The target was a DUF2293 domain-containing protein from an unclassified Bartonella, possibly just one domain of the full protein. The binding site was largely helical, with a few loop segments, and mixed hydrophobic and charged side chains.

Target sequence: MTTKRNETHSKILTKLFPAIPFIDAEAIKEAVTAKHLRKFPPSIAIWLAAIAYIRHSYTDYDQLRDDGYDRDSALHFVRDSINETLTIWRSSRYLEDDEEQQLI

Starting nanobody: QVQLQESGGGLVQAGGSLRLSCAASGRTDSIYIMGWFRQAPGKEREFVAAVDFNTYRIYNADSVKGRFTISRDNAKNTVSLQMNSLKPEDTAVYYCAAFVYDRDTGEEYDYWGQGTQVTVSS

Residues are numbered sequentially along each chain, not by an antibody scheme. All structures and binding changes described here were predicted by computation, and none was measured. Each mutant was built from and compared with the template, the best design up to that point. Substitutions are always in the nanobody.

The first mutant changed asparagine 54 to aspartate in CDR2, where the amide lay against target Leu75. Predicted binding was essentially unchanged, and the template stayed. Asp54 kept that contact and formed salt bridges with target Arg55 and Arg71, whose benefit may have been offset by the cost of stripping water from the charges.

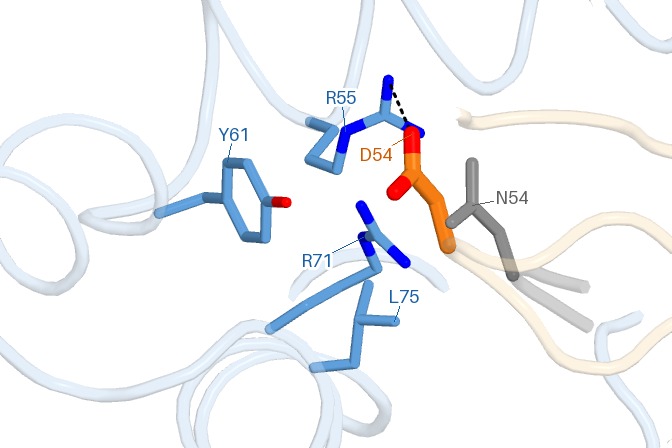
Asparagine 54 to aspartate near target Arg55, Tyr61, Arg71 and Leu75, with the old side chain gray, the new one orange and target residues blue. Each close-up shows one of several predicted models, with close polar atoms joined by dashes; the description keeps to bonds found in a majority of the models.

In CDR1, where the backbone of Ile31 hydrogen-bonded to target Arg71, the next substitution was isoleucine 31 to tryptophan. It was predicted to diminish binding. The model could not place this mutant reliably; perhaps the bulky indole disturbed the loop.

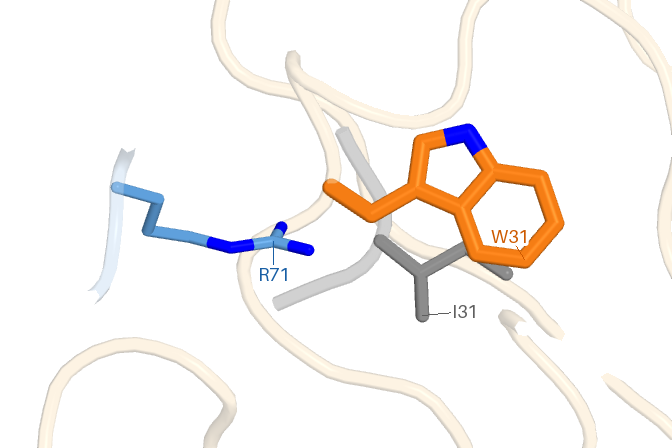
Isoleucine 31 to tryptophan beside target Arg71.

Changing tyrosine 59 to lysine replaced a CDR2 ring that rested on target Ile44, Trp47 and Leu48 and hydrogen-bonded to Trp47. By the model, the mutant was far less likely to bind. No dependable pose emerged, plausibly because a flexible, charged chain covers a hydrophobic patch poorly.

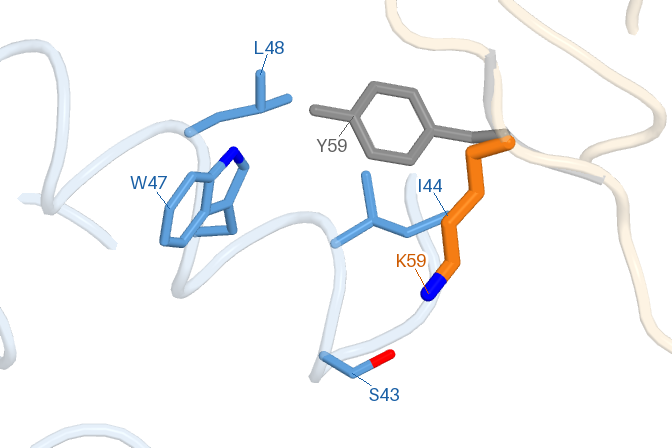
Tyrosine 59 to lysine, overlaid on the template's pose, with target Ile44, Trp47 and Leu48.

Nearby, arginine 57 to glutamine altered a side chain that sat close to the like charge of target Arg93. This was predicted to boost binding, and the mutant became the template. Gln57 touched target Trp47 and Leu95 and hydrogen-bonded to Trp47 and the Tyr94 backbone. The neutral amide probably relieved repulsion while fitting more closely.

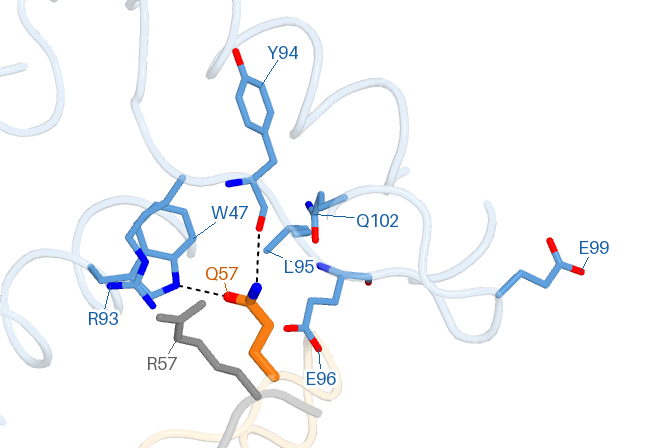
Arginine 57 to glutamine among target Trp47, Arg93, Tyr94 and Leu95.

One mutant combined phenylalanine 53 to alanine in CDR2 with aspartate 110 to asparagine in CDR3. Phe53 had leaned on target Arg71, and Asp110 had formed a salt bridge with target Lys39. The pair was predicted to diminish binding greatly. The docking became uncertain, and the loss of either the ring or the charge could have been responsible.

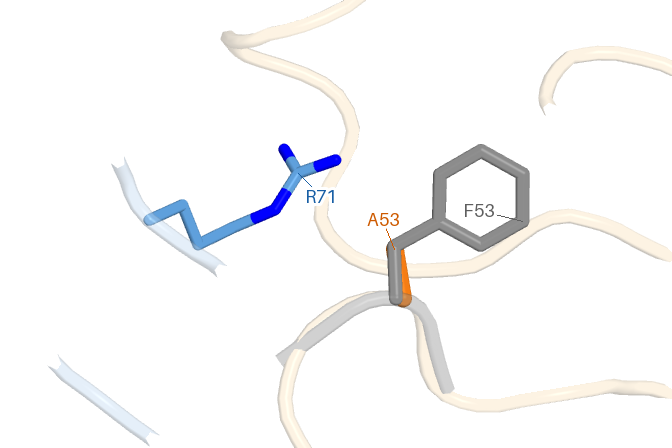
Phenylalanine 53 to alanine beside target Arg71.

Tyrosine 32 to histidine in CDR1 and glutamate 108 to tyrosine in CDR3 replaced residues that both touched and hydrogen-bonded to target His36. This mutant was more likely to bind, by the model, and both substitutions entered the template. Tyr108 lay against His36, while His32 only grazed target Arg55 and Arg71. Elsewhere, target Trp47 lost its packing with Gln57 and its hydrogen bond with Tyr59. Ring contact may suit His36, but the contacts did not readily explain the gain.

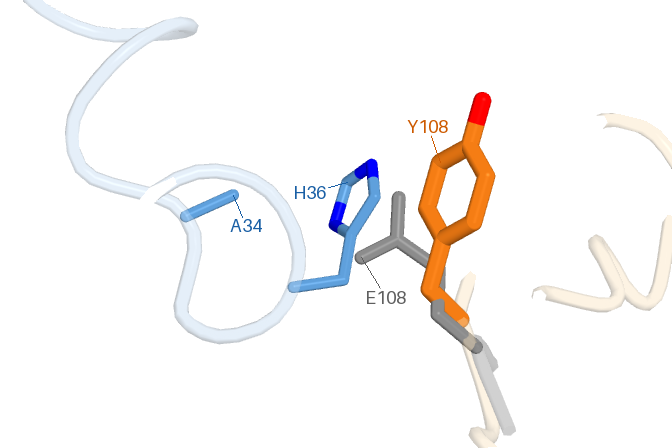
Glutamate 108 to tyrosine near target Ala34 and His36.

Isoleucine 31 to phenylalanine was then paired with phenylalanine 99 to arginine. Ile31 had its backbone bond to target Arg71, and Phe99 in CDR3 nestled against target His36, Lys39 and Phe40. The model judged the mutant much less likely to bind and gave it no trustworthy pose. A positive charge near Lys39 or extra bulk in CDR1 might account for this.

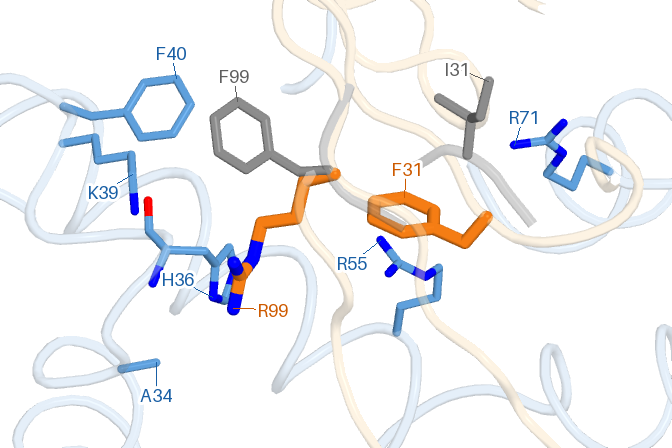
Phenylalanine 99 to arginine and isoleucine 31 to phenylalanine, overlaid on the template's pose, with target His36, Lys39, Phe40 and Arg71.

Phenylalanine 53 to histidine and aspartate 110 to serine revisited the ring on target Arg71 and the salt bridge to target Lys39. Together they were predicted to diminish binding. His53 scarcely reached Arg71, and Ser110 only brushed target His36 and Lys39. Contacts gained elsewhere, including the restored Tyr59 hydrogen bond, apparently did not compensate.

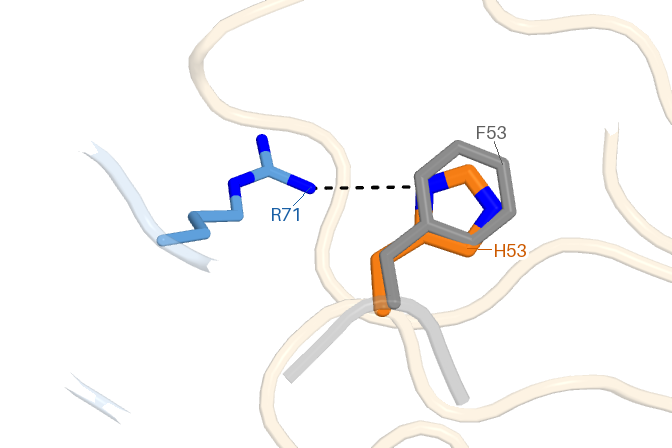
Phenylalanine 53 to histidine beside target Arg71.

Within CDR1, isoleucine 31 to arginine accompanied isoleucine 33 to aspartate. Ile31 bonded to target Arg71 through its backbone, while Ile33 touched target Phe40 and Leu48. This mutant was far less likely to bind, by the model. Its position was unresolved, but a positive charge near Arg71 and a carboxylate against hydrophobic residues were both plausible liabilities.

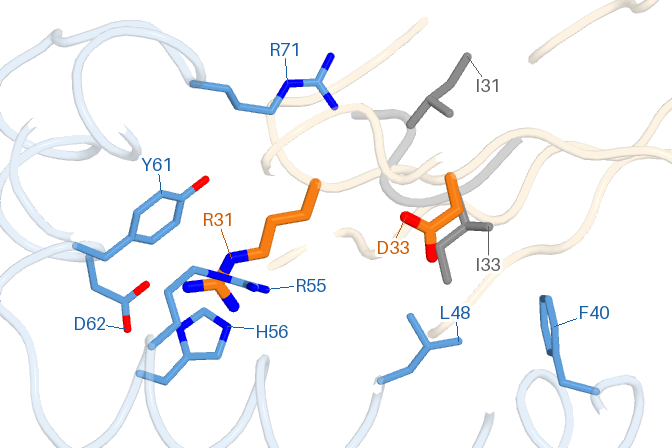
Isoleucine 33 to aspartate and isoleucine 31 to arginine, overlaid on the template's pose, with target Phe40, Leu48, Arg55 and Arg71.

Next came asparagine 54 to glutamate. In this template, Asn54 touched target Arg55 and hydrogen-bonded to target Tyr61. Predicted binding hardly moved, and the template was retained. Glu54 reached target Arg55, Arg71 and Leu75 without forming salt bridges or keeping the Tyr61 bond. As with aspartate, an acid here seemed insufficient by itself.

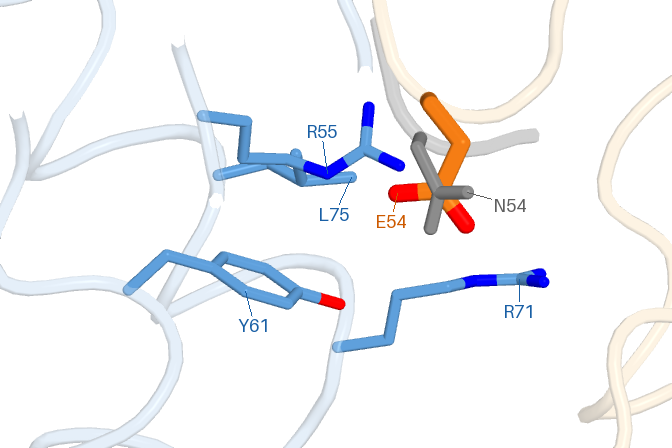
Asparagine 54 to glutamate near target Arg55, Tyr61, Arg71 and Leu75.

Tyrosine 56 to phenylalanine in CDR2 was combined with the reversion of tyrosine 108 to glutamate. Tyr56 had hydrogen-bonded to target Asp72 and touched Asp72, Leu75 and Gln102, while Tyr108 lay on target His36. The combination was predicted to diminish binding. Phe56 kept only its packing on Asp72 and Leu75, and Glu108 hydrogen-bonded to His36. Losing either the hydroxyl at 56 or the ring at 108 may have mattered.

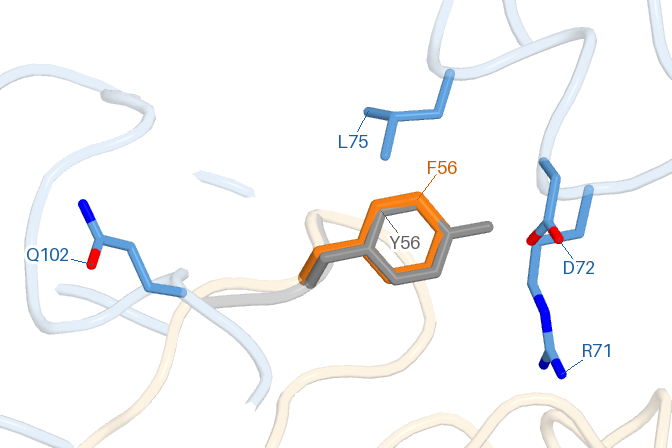
Tyrosine 56 to phenylalanine among target Asp72, Leu75 and Gln102.

Asparagine 54 to aspartate returned alongside tyrosine 56 to arginine, replacing the amide at target Arg55 and Tyr61 and the ring at target Asp72, Leu75 and Gln102. These substitutions were predicted to boost binding, and both were carried forward. Asp54 kept the Tyr61 bond and made salt bridges with target Arg55 and Arg71. Arg56 paired with target Asp72 and Asp98 and lay along Leu75, despite the nearby positive charge of Arg79. Charge complementarity was the likely reason. Since Asp54 alone had made little difference earlier, the gain may have needed Arg56, which was not tested alone.

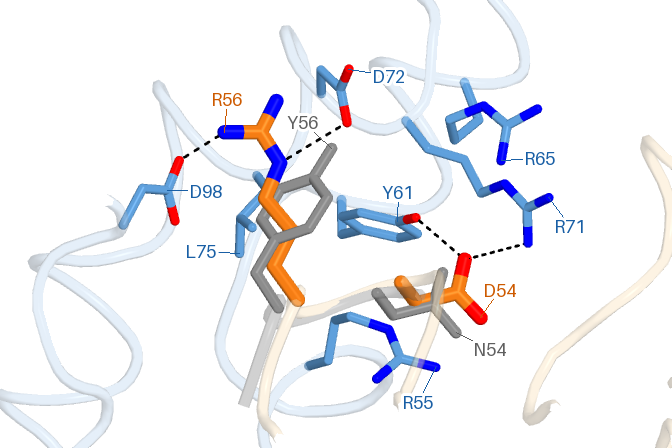
Tyrosine 56 to arginine and asparagine 54 to aspartate, with target Arg55, Tyr61, Arg71, Asp72 and Asp98.

Tyrosine 59 to arginine again replaced the ring covering target Ile44, Trp47 and Leu48. The mutant was much less likely to bind, by the model. Arg59 still touched Ile44 and Trp47 and gained a salt bridge to target Glu100, but it lost Leu48 and the Trp47 hydrogen bond and approached target Arg93. As with lysine, a positive chain seemed a poor substitute for the ring.

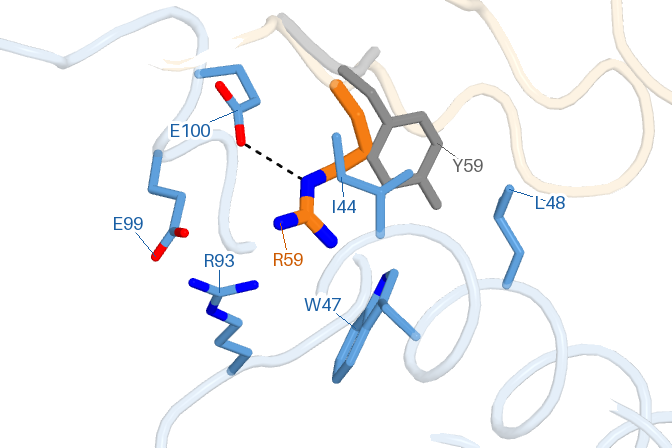
Tyrosine 59 to arginine among target Ile44, Trp47, Leu48, Arg93 and Glu100.

Threonine 55 to valine exchanged a hydroxyl for a methyl group in a CDR2 residue that only skimmed target Ile51, Arg55, Leu75 and Leu95. The model predicted a boost in binding, and this mutant became the template. Val55 settled against Ile51, Leu75 and Leu95, probably because a nonpolar side chain of the same shape better suited this hydrophobic pocket. Asp54 also gained a salt bridge to target Arg65, although Ile33 slipped off target Phe40.

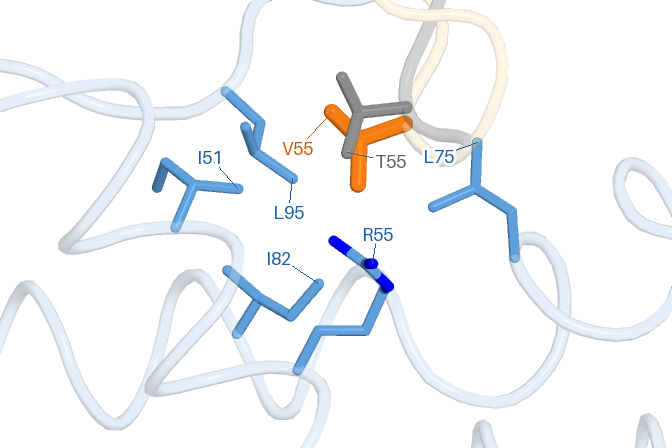
Threonine 55 to valine among target Ile51, Leu75, Ile82 and Leu95.

Isoleucine 33 to leucine and valine 55 to lysine changed the residue on target Leu48 and the one amid target Ile51, Leu75 and Leu95. They were predicted to diminish binding sharply. Leu33 touched both Leu48 and target Phe40, whereas Lys55 lost Leu75 and came near target Arg55, and neighboring Asp54 lost its Tyr61 bond. The charge in the pocket was the likelier culprit, though it was not isolated.

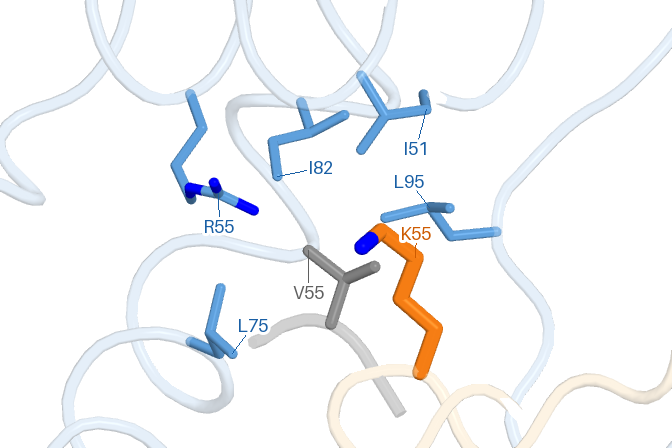
Valine 55 to lysine among target Ile51, Arg55, Leu75 and Leu95.

Arginine 56 to glycine was paired with isoleucine 58 to threonine. Arg56 had bridged target Asp72 and Asp98, Ile58 had rested on target Gln101 and Leu103, and both had backbone hydrogen bonds to Gln101. By the model, this mutant was far less likely to bind. Gly56 made no lasting contact and Thr58 barely reached Gln101, so the smaller residues presumably loosened this stretch of CDR2.

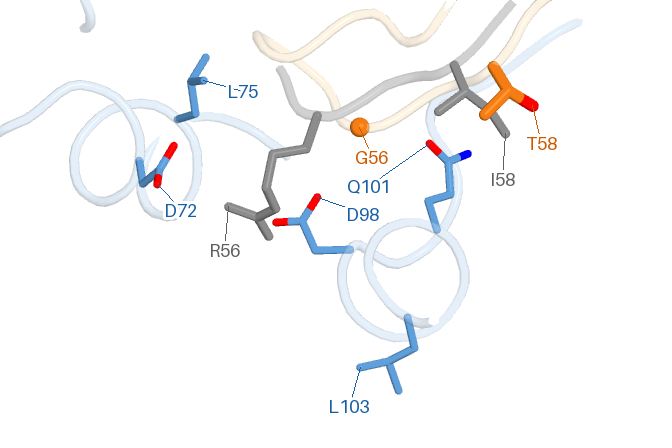
Arginine 56 to glycine and isoleucine 58 to threonine, with target Asp72, Asp98, Gln101 and Leu103.

Serine 30 to methionine in CDR1 and phenylalanine 53 to tryptophan enlarged residues beside target Arg71, which Ser30 grazed and Phe53 leaned on. The pair was predicted to diminish binding greatly. The new side chains touched Arg71 much as before, but Asp54 lost its bridge to target Arg65 and Ile58 its backbone bond to target Gln101. Added bulk may have shifted CDR2, though the contacts hardly explained so large an effect.

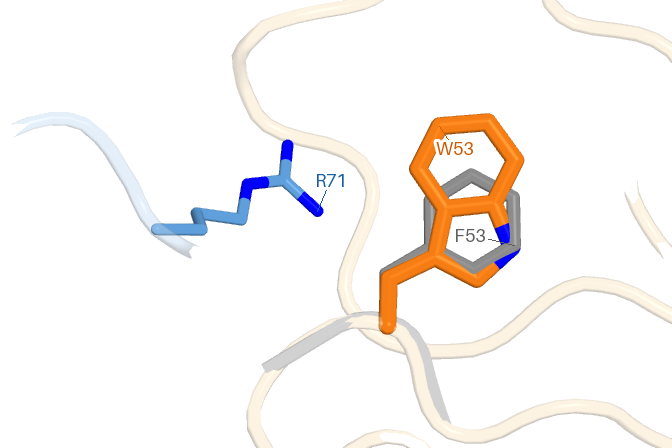
Phenylalanine 53 to tryptophan beside target Arg71.

The best design was therefore the template that acquired Val55, which also carried His32, Asp54, Arg56, Gln57 and Tyr108. By the model, it was far more likely to bind than the starting nanobody, and its interface was predicted with confidence.

Final nanobody: QVQLQESGGGLVQAGGSLRLSCAASGRTDSIHIMGWFRQAPGKEREFVAAVDFDVRQIYNADSVKGRFTISRDNAKNTVSLQMNSLKPEDTAVYYCAAFVYDRDTGEYYDYWGQGTQVTVSS

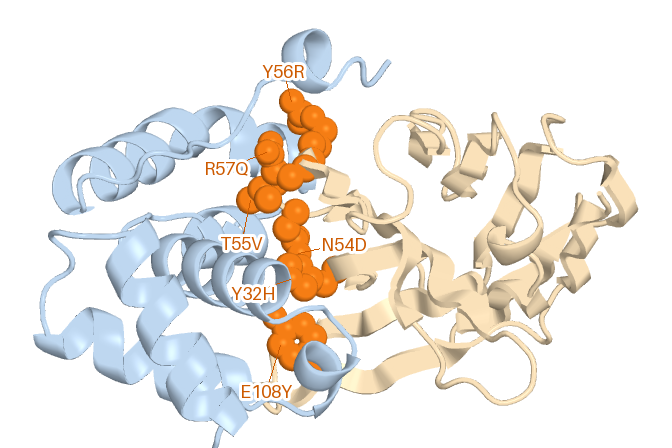
The final complex, with the target pale blue, the nanobody pale orange and side chains that differ from the start as orange spheres.

For this target, the predictions favored an interface centered on CDR2. They favored a small hydrophobic residue at nanobody position 55 against target Ile51, Leu75 and Leu95, a neutral amide at 57 near target Arg93, and tyrosine at 59 over target Ile44, Trp47 and Leu48. Aspartate at 54 and arginine at 56 were favored as a pair, facing the target's arginines and aspartates respectively, as were His32 and Tyr108, the latter on target His36.

On less direct evidence, the predictions supported keeping the nanobody's Phe53 on target Arg71, Ile58 on Leu103, a hydrophobic residue at 33 on Leu48, and Phe99 and Asp110 at Lys39. They disfavored positive charges at 57 and 59, tryptophan at 31 and, judging from paired substitutions, charges at the hydrophobic positions 33, 55 and 99.